# Nanobody replacements against a bacterial (2Fe-2S)-binding protein

A glutamate stands out on one strand of the target, a bacterial (2Fe-2S)-binding protein, placing a negative charge just ahead of a phenylalanine and a methionine. All structures and binding outcomes here come from computation, not experiment.

Target: MSWEAICLVSALPVNELQEFMTSDGALVIVMHNALDEIKVYQGLCPHQRRSLADGYLGNNLLTCAAHMWQFDLQNGKGVNGTDCNLASYPTKIDGDQLMIDASAVEANSLW

Starting nanobody: DVQLQASGGGSVQAGGSLRLSCVASQNVTSSGLMGWYRQVPGSQRERVALITIKYILYAGSVEGRFTISRDNAKNSIYLQMNNLKPEDSAVYYCRATYRAEYWGQGTQVTVSS

Co-folded model of the target and the binder:
């Protein structure tokens, strides 16, 4: 278990993806939704080496810009014919700091 | 609060080269996610290149022609743009995320046929 600060909660726009780097250099996406929940997932698309932050967000679905793979942002699961899930990061909040534990998380990748 | 200043834009003929620089007011290049974006009037800003401590990503349209690099001692990132094409004309912005998102002011790149 190795908690690290990834961003300020106050700096997160609601219902927009933000993109950050872990201390180990991995790309992550952060979603602060309208229900005041914060979800953190791998930032690289599991299908192609592409940032998910370049994708399209609508109806709680994240669509990767490359080949239109879709992920449900409530749980990171692939939907609508997508055969892979996003790896999720454990999170906690310490003051205004959003913390994640990246120590046991490997990004899913088919490439 | 991080401030980013981009420079190095200009006018060049197709096939030419330019080197963009982005200097941060704090040491964010070693710990932050850094990148270059571009925007043509009437279009959304698009990512050109992104650099982490582990890897580099490029847009497909610039791969093989553009190189992002980092100098942590100078709190800077660079974009070497070779074999420039008219479709590369845009305002180029540097971006950093370190605890929050920061954008530089743009620098204009114009490539004439």

Numbering is sequential along each chain, not by an antibody scheme. That glutamate, target E19, initially forms salt bridges with binder R47 and R95. Each variant is compared with its parent, the best design so far, and its replacements carry forward only if it does better.

## G32A, L33I, I53K and R99M

Problem: In CDR1, G32 grazes target M21 and L33 meets target E19, F20 and L27. CDR2's I53 covers target M21, D24 and G25, while CDR3's R99 contacts target A5, C7 and L8. Would this variant outbind the parent?

Solution: Probably not; they are predicted to be even. I33 and M99 broaden their nonpolar contacts, but binder T52, R95 and T97 lose polar bonds. Gains and losses may cancel.

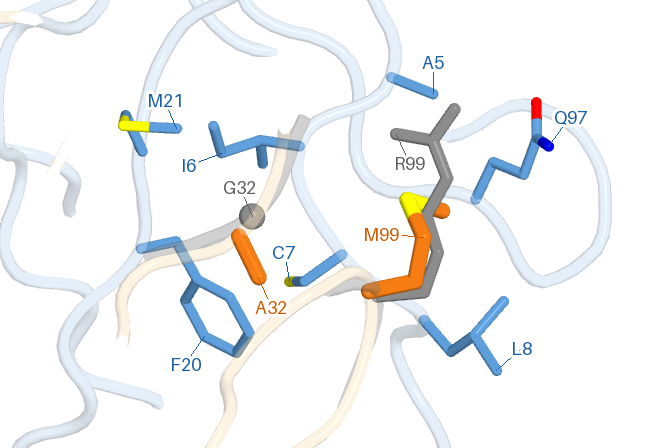
R99M and G32A near target A5, C7, L8 and M21, with old side chains gray, new ones orange and target residues blue. Throughout, dashed lines are the polar contacts of just the one model drawn; the text counts only contacts that most of the models share.

## R99I

Problem: Binder R99 lies against target A5 and C7, hydrogen-bonding to the A5 and L8 backbones. Would isoleucine improve our hit?

Solution: No, it is a large predicted setback. No reliable pose emerges, so contacts cannot explain it. Branching near the backbone may fit poorly here.

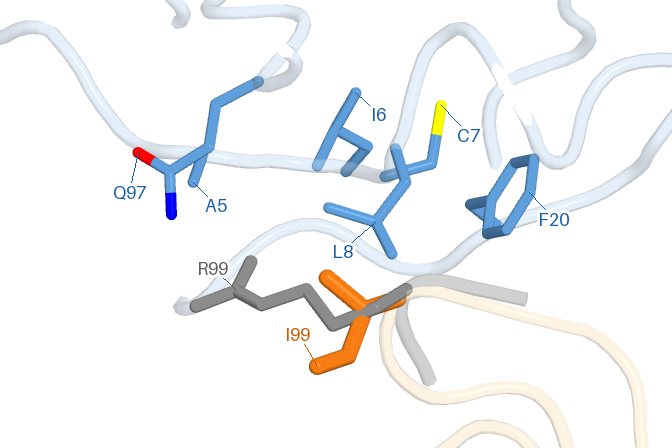
R99I near target A5, C7 and L8.

## R99Y

Problem: Binder R99 pairs its backbone with that of target L8. Is tyrosine tolerated without loss of affinity?

Solution: No, predicted affinity falls. Y99 keeps that pairing and adds target I6, but the hydrogen bond to target A5 goes, as does binder T97's to target E19. The rigid ring may sit awkwardly along this strand.

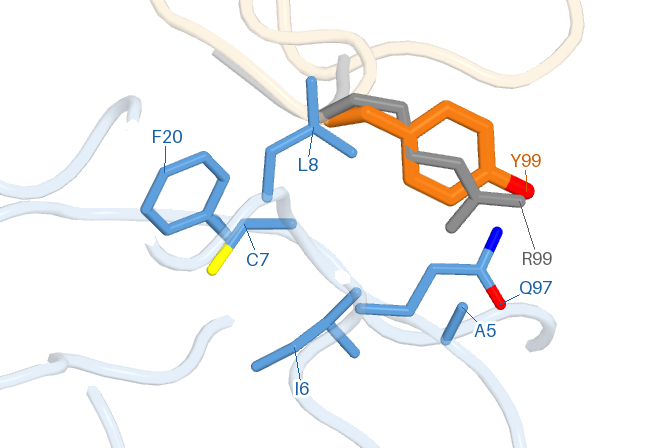
R99Y near target A5, I6, C7 and L8.

## I53F and Y55D

Problem: In CDR2, I53 covers target M21, D24 and G25. Y55 rests on target L44 and R49 and hydrogen-bonds to the L27 backbone. Which binds more strongly, variant or parent?

Solution: The parent, by prediction. F53 keeps the same partners and D55 gains a salt bridge with target R49, but the tyrosine's packing and hydrogen bond vanish, along with both bridges to target E19. The new charge pair probably cannot compensate.

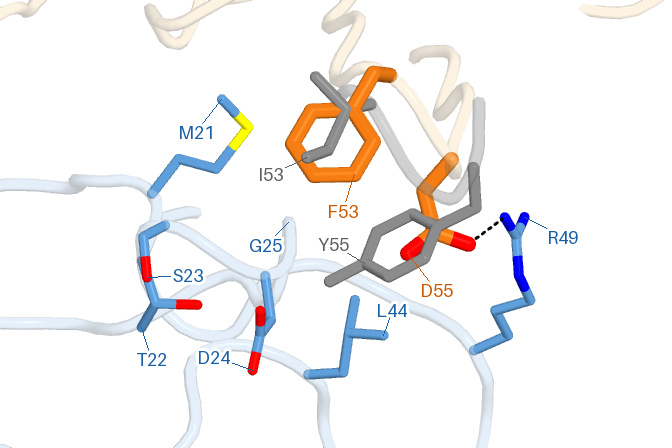
I53F and Y55D near target M21, G25, L44 and R49.

## L33E

Problem: Binder L33 nestles against target E19, F20 and L27. Does glutamate here affect binding?

Solution: It seems to: computed binding weakens sharply, with no dependable pose. A carboxylate is probably unwelcome among nonpolar side chains and next to target E19.

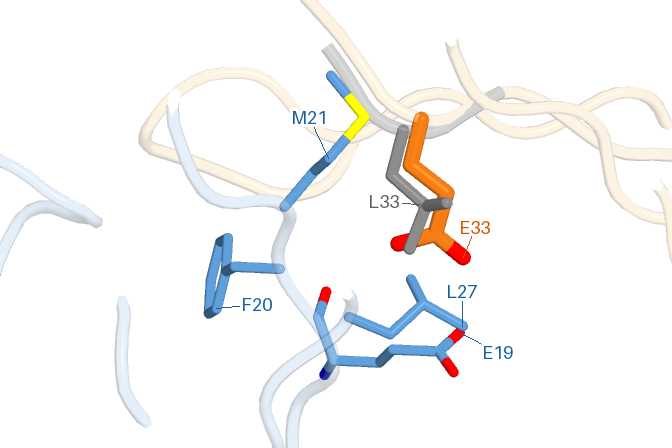
L33E near target E19, F20, M21 and L27.

## L33F and T97S

Problem: Binder L33 and CDR3's T97 both touch target F20, and T97 hydrogen-bonds to the target E19 backbone. Do these replacements raise binding?

Solution: They don't; they lower predicted binding. F33 adds target M21, while S97 keeps the hydrogen bond but leaves target F20. CDR2 also loses contacts, perhaps displaced by the ring, though either replacement could be responsible.

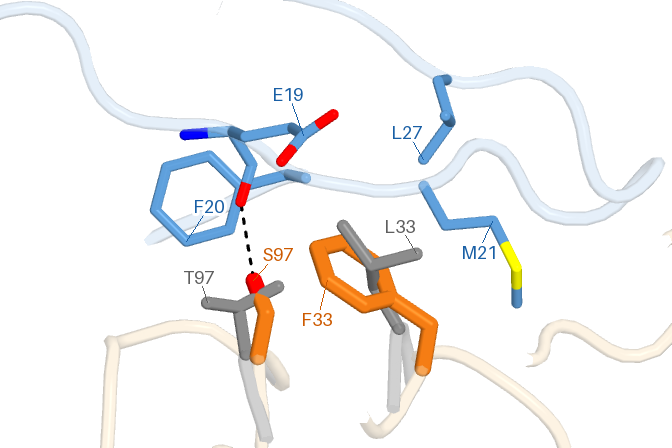
L33F and T97S near target E19, F20 and M21.

## A100V

Problem: CDR3's A100 only skims target A11 and F20. If built, would the valine variant beat the parent?

Solution: Probably not; their modelled binding is even. V100 settles against target L8 and A11, but binder R95 and T97 lose their bonds to target E19, possibly offsetting the gain.

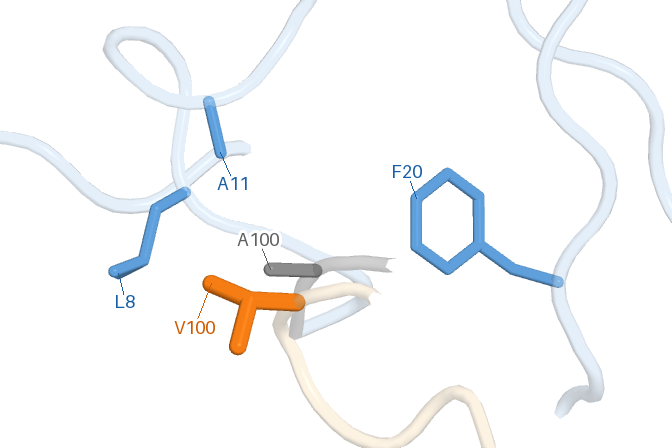
A100V near target L8, A11 and F20.

## R99M

Problem: Binder R99 runs along target A5, C7 and L8. Would methionine alone improve our hit?

Solution: Yes, an improvement is predicted, and R99M is carried forward. M99 gives up the hydrogen bond to target A5 but now lies against target L8 while keeping their backbone pairing. A flexible, unbranched, nonpolar chain seems to suit this strand better than arginine, isoleucine or tyrosine.

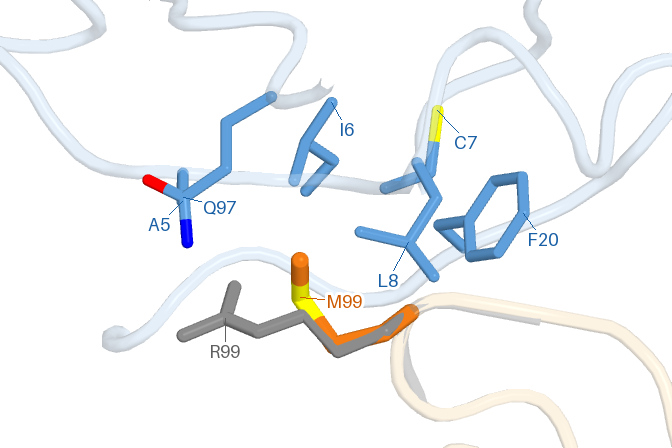
R99M near target A5, C7 and L8.

## I53L

Problem: Binder I53 contacts target M21, D24 and G25. Is leucine tolerated without loss of affinity?

Solution: Yes, and predicted affinity even improves, so I53L joins the parent. L53 keeps target M21 and G25 but leaves D24. Its shape may fit better, though the contacts do not explain the gain.

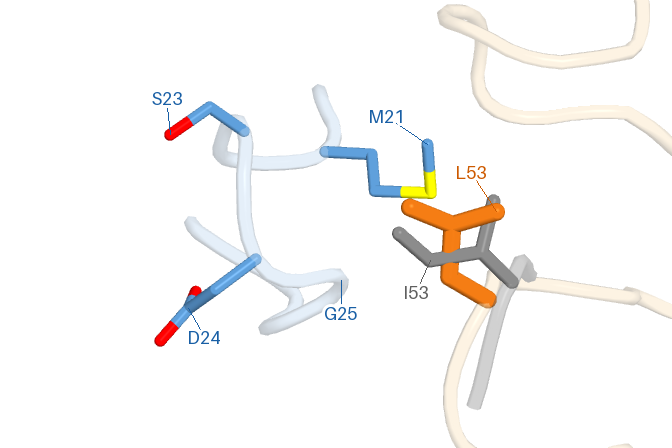
I53L near target M21, D24 and G25.

## L33I and T52A

Problem: Binder L33 touches target E19, F20 and L27. CDR2's T52 meets target M21 and hydrogen-bonds to the G25 backbone. Does the variant or the parent bind more strongly?

Solution: The variant is predicted to be stronger and becomes the parent. I33 adds target M21 as A52 withdraws, and binder K54 gains a hydrogen bond to the target D24 backbone while binder positions 52 and 55 lose theirs. The two replacements may jointly repack around target M21.

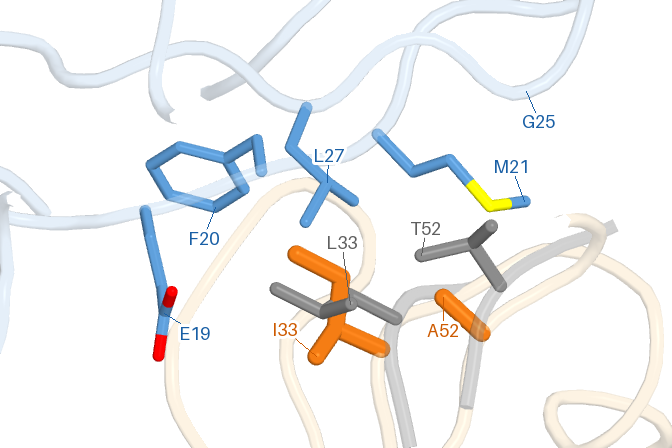
L33I and T52A near target F20, M21, G25 and L27.

## Y98R

Problem: CDR3's Y98 hardly reaches target F20. Does arginine affect binding?

Solution: It doesn't appear to in the prediction. R98 is just as peripheral, which probably explains the tie.

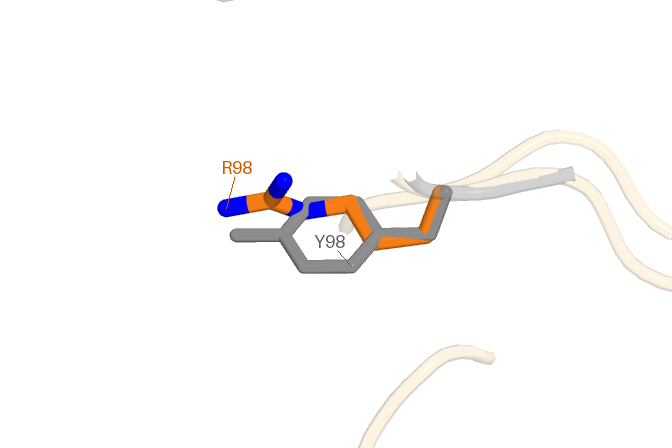
Y98R, with no target residue close enough to draw.

## Y55S and R95Q

Problem: Binder Y55 now rests on target L27 and L44. CDR3's R95 hydrogen-bonds to target Q18 and forms a salt bridge with E19. Do these replacements raise binding?

Solution: They don't; predicted binding drops steeply. The nanobody adopts a different pose, with S55 at target E19 and F20 and Q95 lacking a steady partner. Removing two anchors together probably undoes the original arrangement.

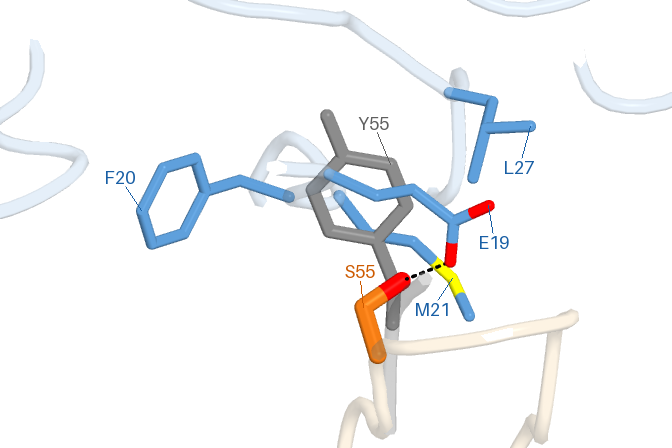
Y55S near target E19 and F20, with the old binder laid onto the new pose.

## S30F

Problem: CDR1's S30 only brushes target M21. Would a phenylalanine variant outbind the parent?

Solution: Probably not; a tie is predicted. Even the large ring scarcely reaches target M21, suggesting this position lies at the margin.

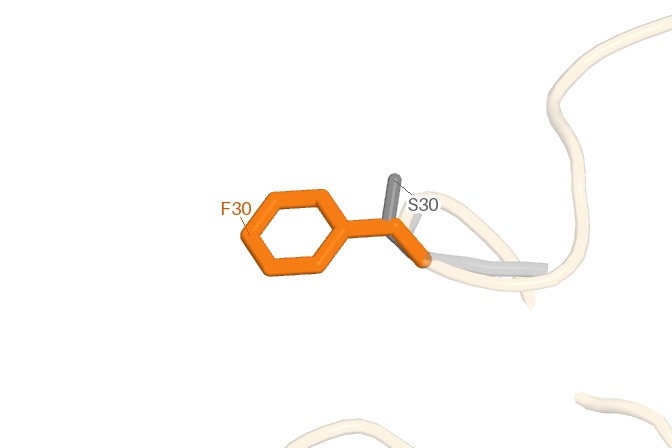
S30F, with no target residue near enough to show.

## S31K, G32A, T97N and E101P

Problem: Binder S31 and G32 graze target M21. In CDR3, T97 contacts target F20 and the E19 backbone, and E101 leans on target Q18. Would this variant improve our hit?

Solution: Yes, by prediction, and all four replacements carry forward. N97 keeps the backbone hydrogen bond and fits against both target E19 and F20, while K31, A32 and P101 make only glancing contact. Closer packing, a stiffer loop or less negative charge near target E19 could help, but no replacement is isolated.

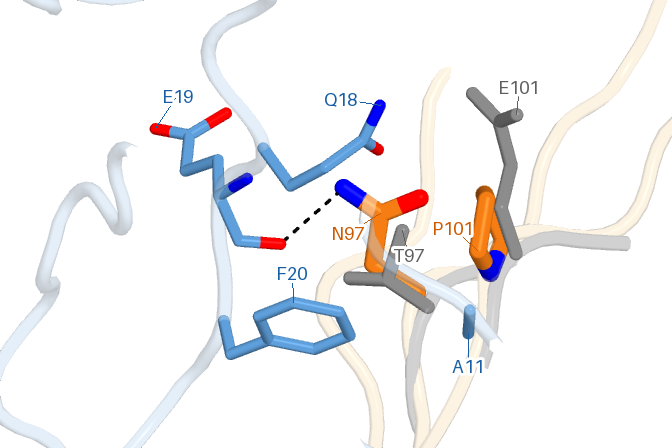
T97N and E101P near target A11, Q18, E19 and F20.

## L53N and L57S

Problem: In CDR2, L53 covers target M21 and G25, and L57 lies against target R49. Are these polar replacements tolerated without loss of affinity?

Solution: No, computed affinity is lost. N53 hydrogen-bonds to the target G25 backbone but abandons M21, and S57 leaves target R49. New hydrogen bonding apparently fails to repay the lost packing.

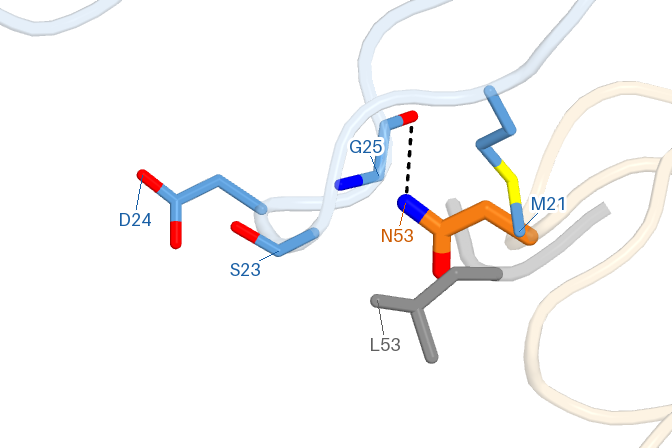
L53N near target M21, D24 and G25.

## S30N, L50W, Y55L and A100G

Problem: Binder Y55 sits on target L27 and L44. Binder S30 skims target M21, CDR2's L50 skims target E19, and binder A100 skims target A11 and F20. Which binds more strongly, variant or parent?

Solution: The parent, by a wide predicted margin. W50 hydrogen-bonds to target E19 and touches L27, while L55 trades target L27 for R49. N30 and G100 stay marginal. Binder K54 and M99 lose contacts, so the interface may be shifted, but the cause is unclear.

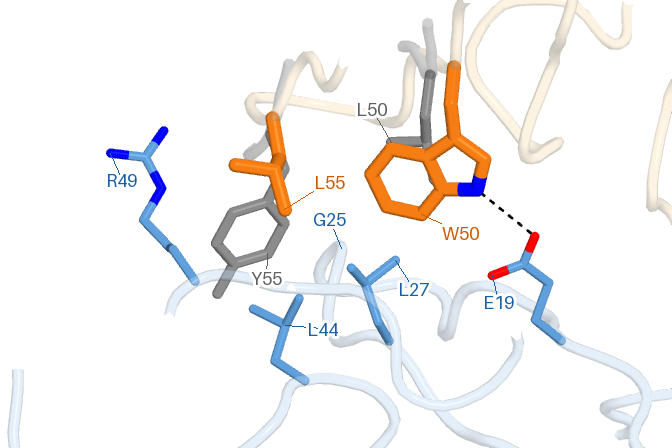
Y55L and L50W near target E19, L27, L44 and R49.

## K31R

Problem: Binder K31 makes only faint contact with target M21. Does arginine affect binding?

Solution: Predicted binding appears unchanged, probably because R31 keeps both the charge and the faint contact.

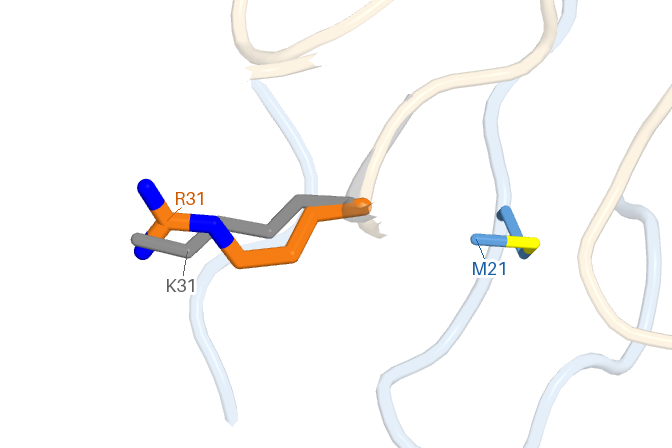
K31R near target M21.

## What does this target want from a binder?

The best design carries S31K, G32A, L33I, T52A, I53L, T97N, R99M and E101P. It is predicted to bind far better than the start, with a confidently modelled interface.

Best design: DVQLQASGGGSVQAGGSLRLSCVASQNVTSKAIMGWYRQVPGSQRERVALIALKYILYAGSVEGRFTISRDNAKNSIYLQMNNLKPEDSAVYYCRANYMAPYWGQGTQVTVSS

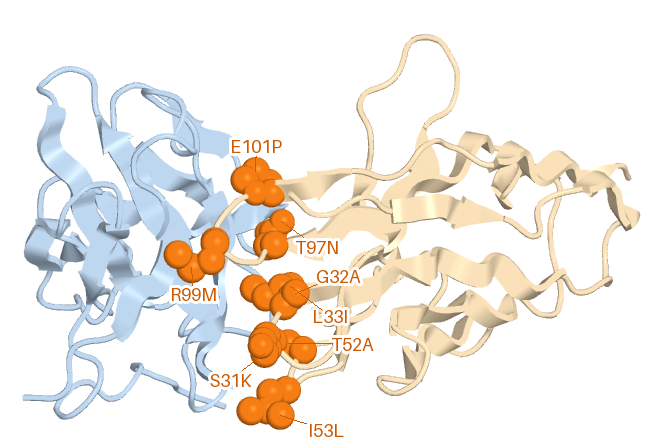
The whole final complex, with the target pale blue, the binder pale orange and side chains that differ from the start as orange spheres.

The predictions favor aliphatic side chains around target F20, M21 and L27: leucine at binder position 53, and isoleucine at 33 together with alanine at 52. At binder position 99 they favor flexible methionine along target A5, C7 and L8.

Polar contacts gather around target E19. Framework R47 forms salt bridges with target E19 and D54, binder R95 hydrogen-bonds to target Q18, and binder N97 holds the target E19 backbone. Binder Y55 and L57 cover target L27, L44 and R49 and look worth keeping, although neither is replaced alone.

The predictions disfavor glutamate at binder position 33, isoleucine or tyrosine at 99, and combinations that put small polar side chains at 55 or 57. Single replacements at the marginal binder positions 30, 31, 98 and 100 make little computed difference.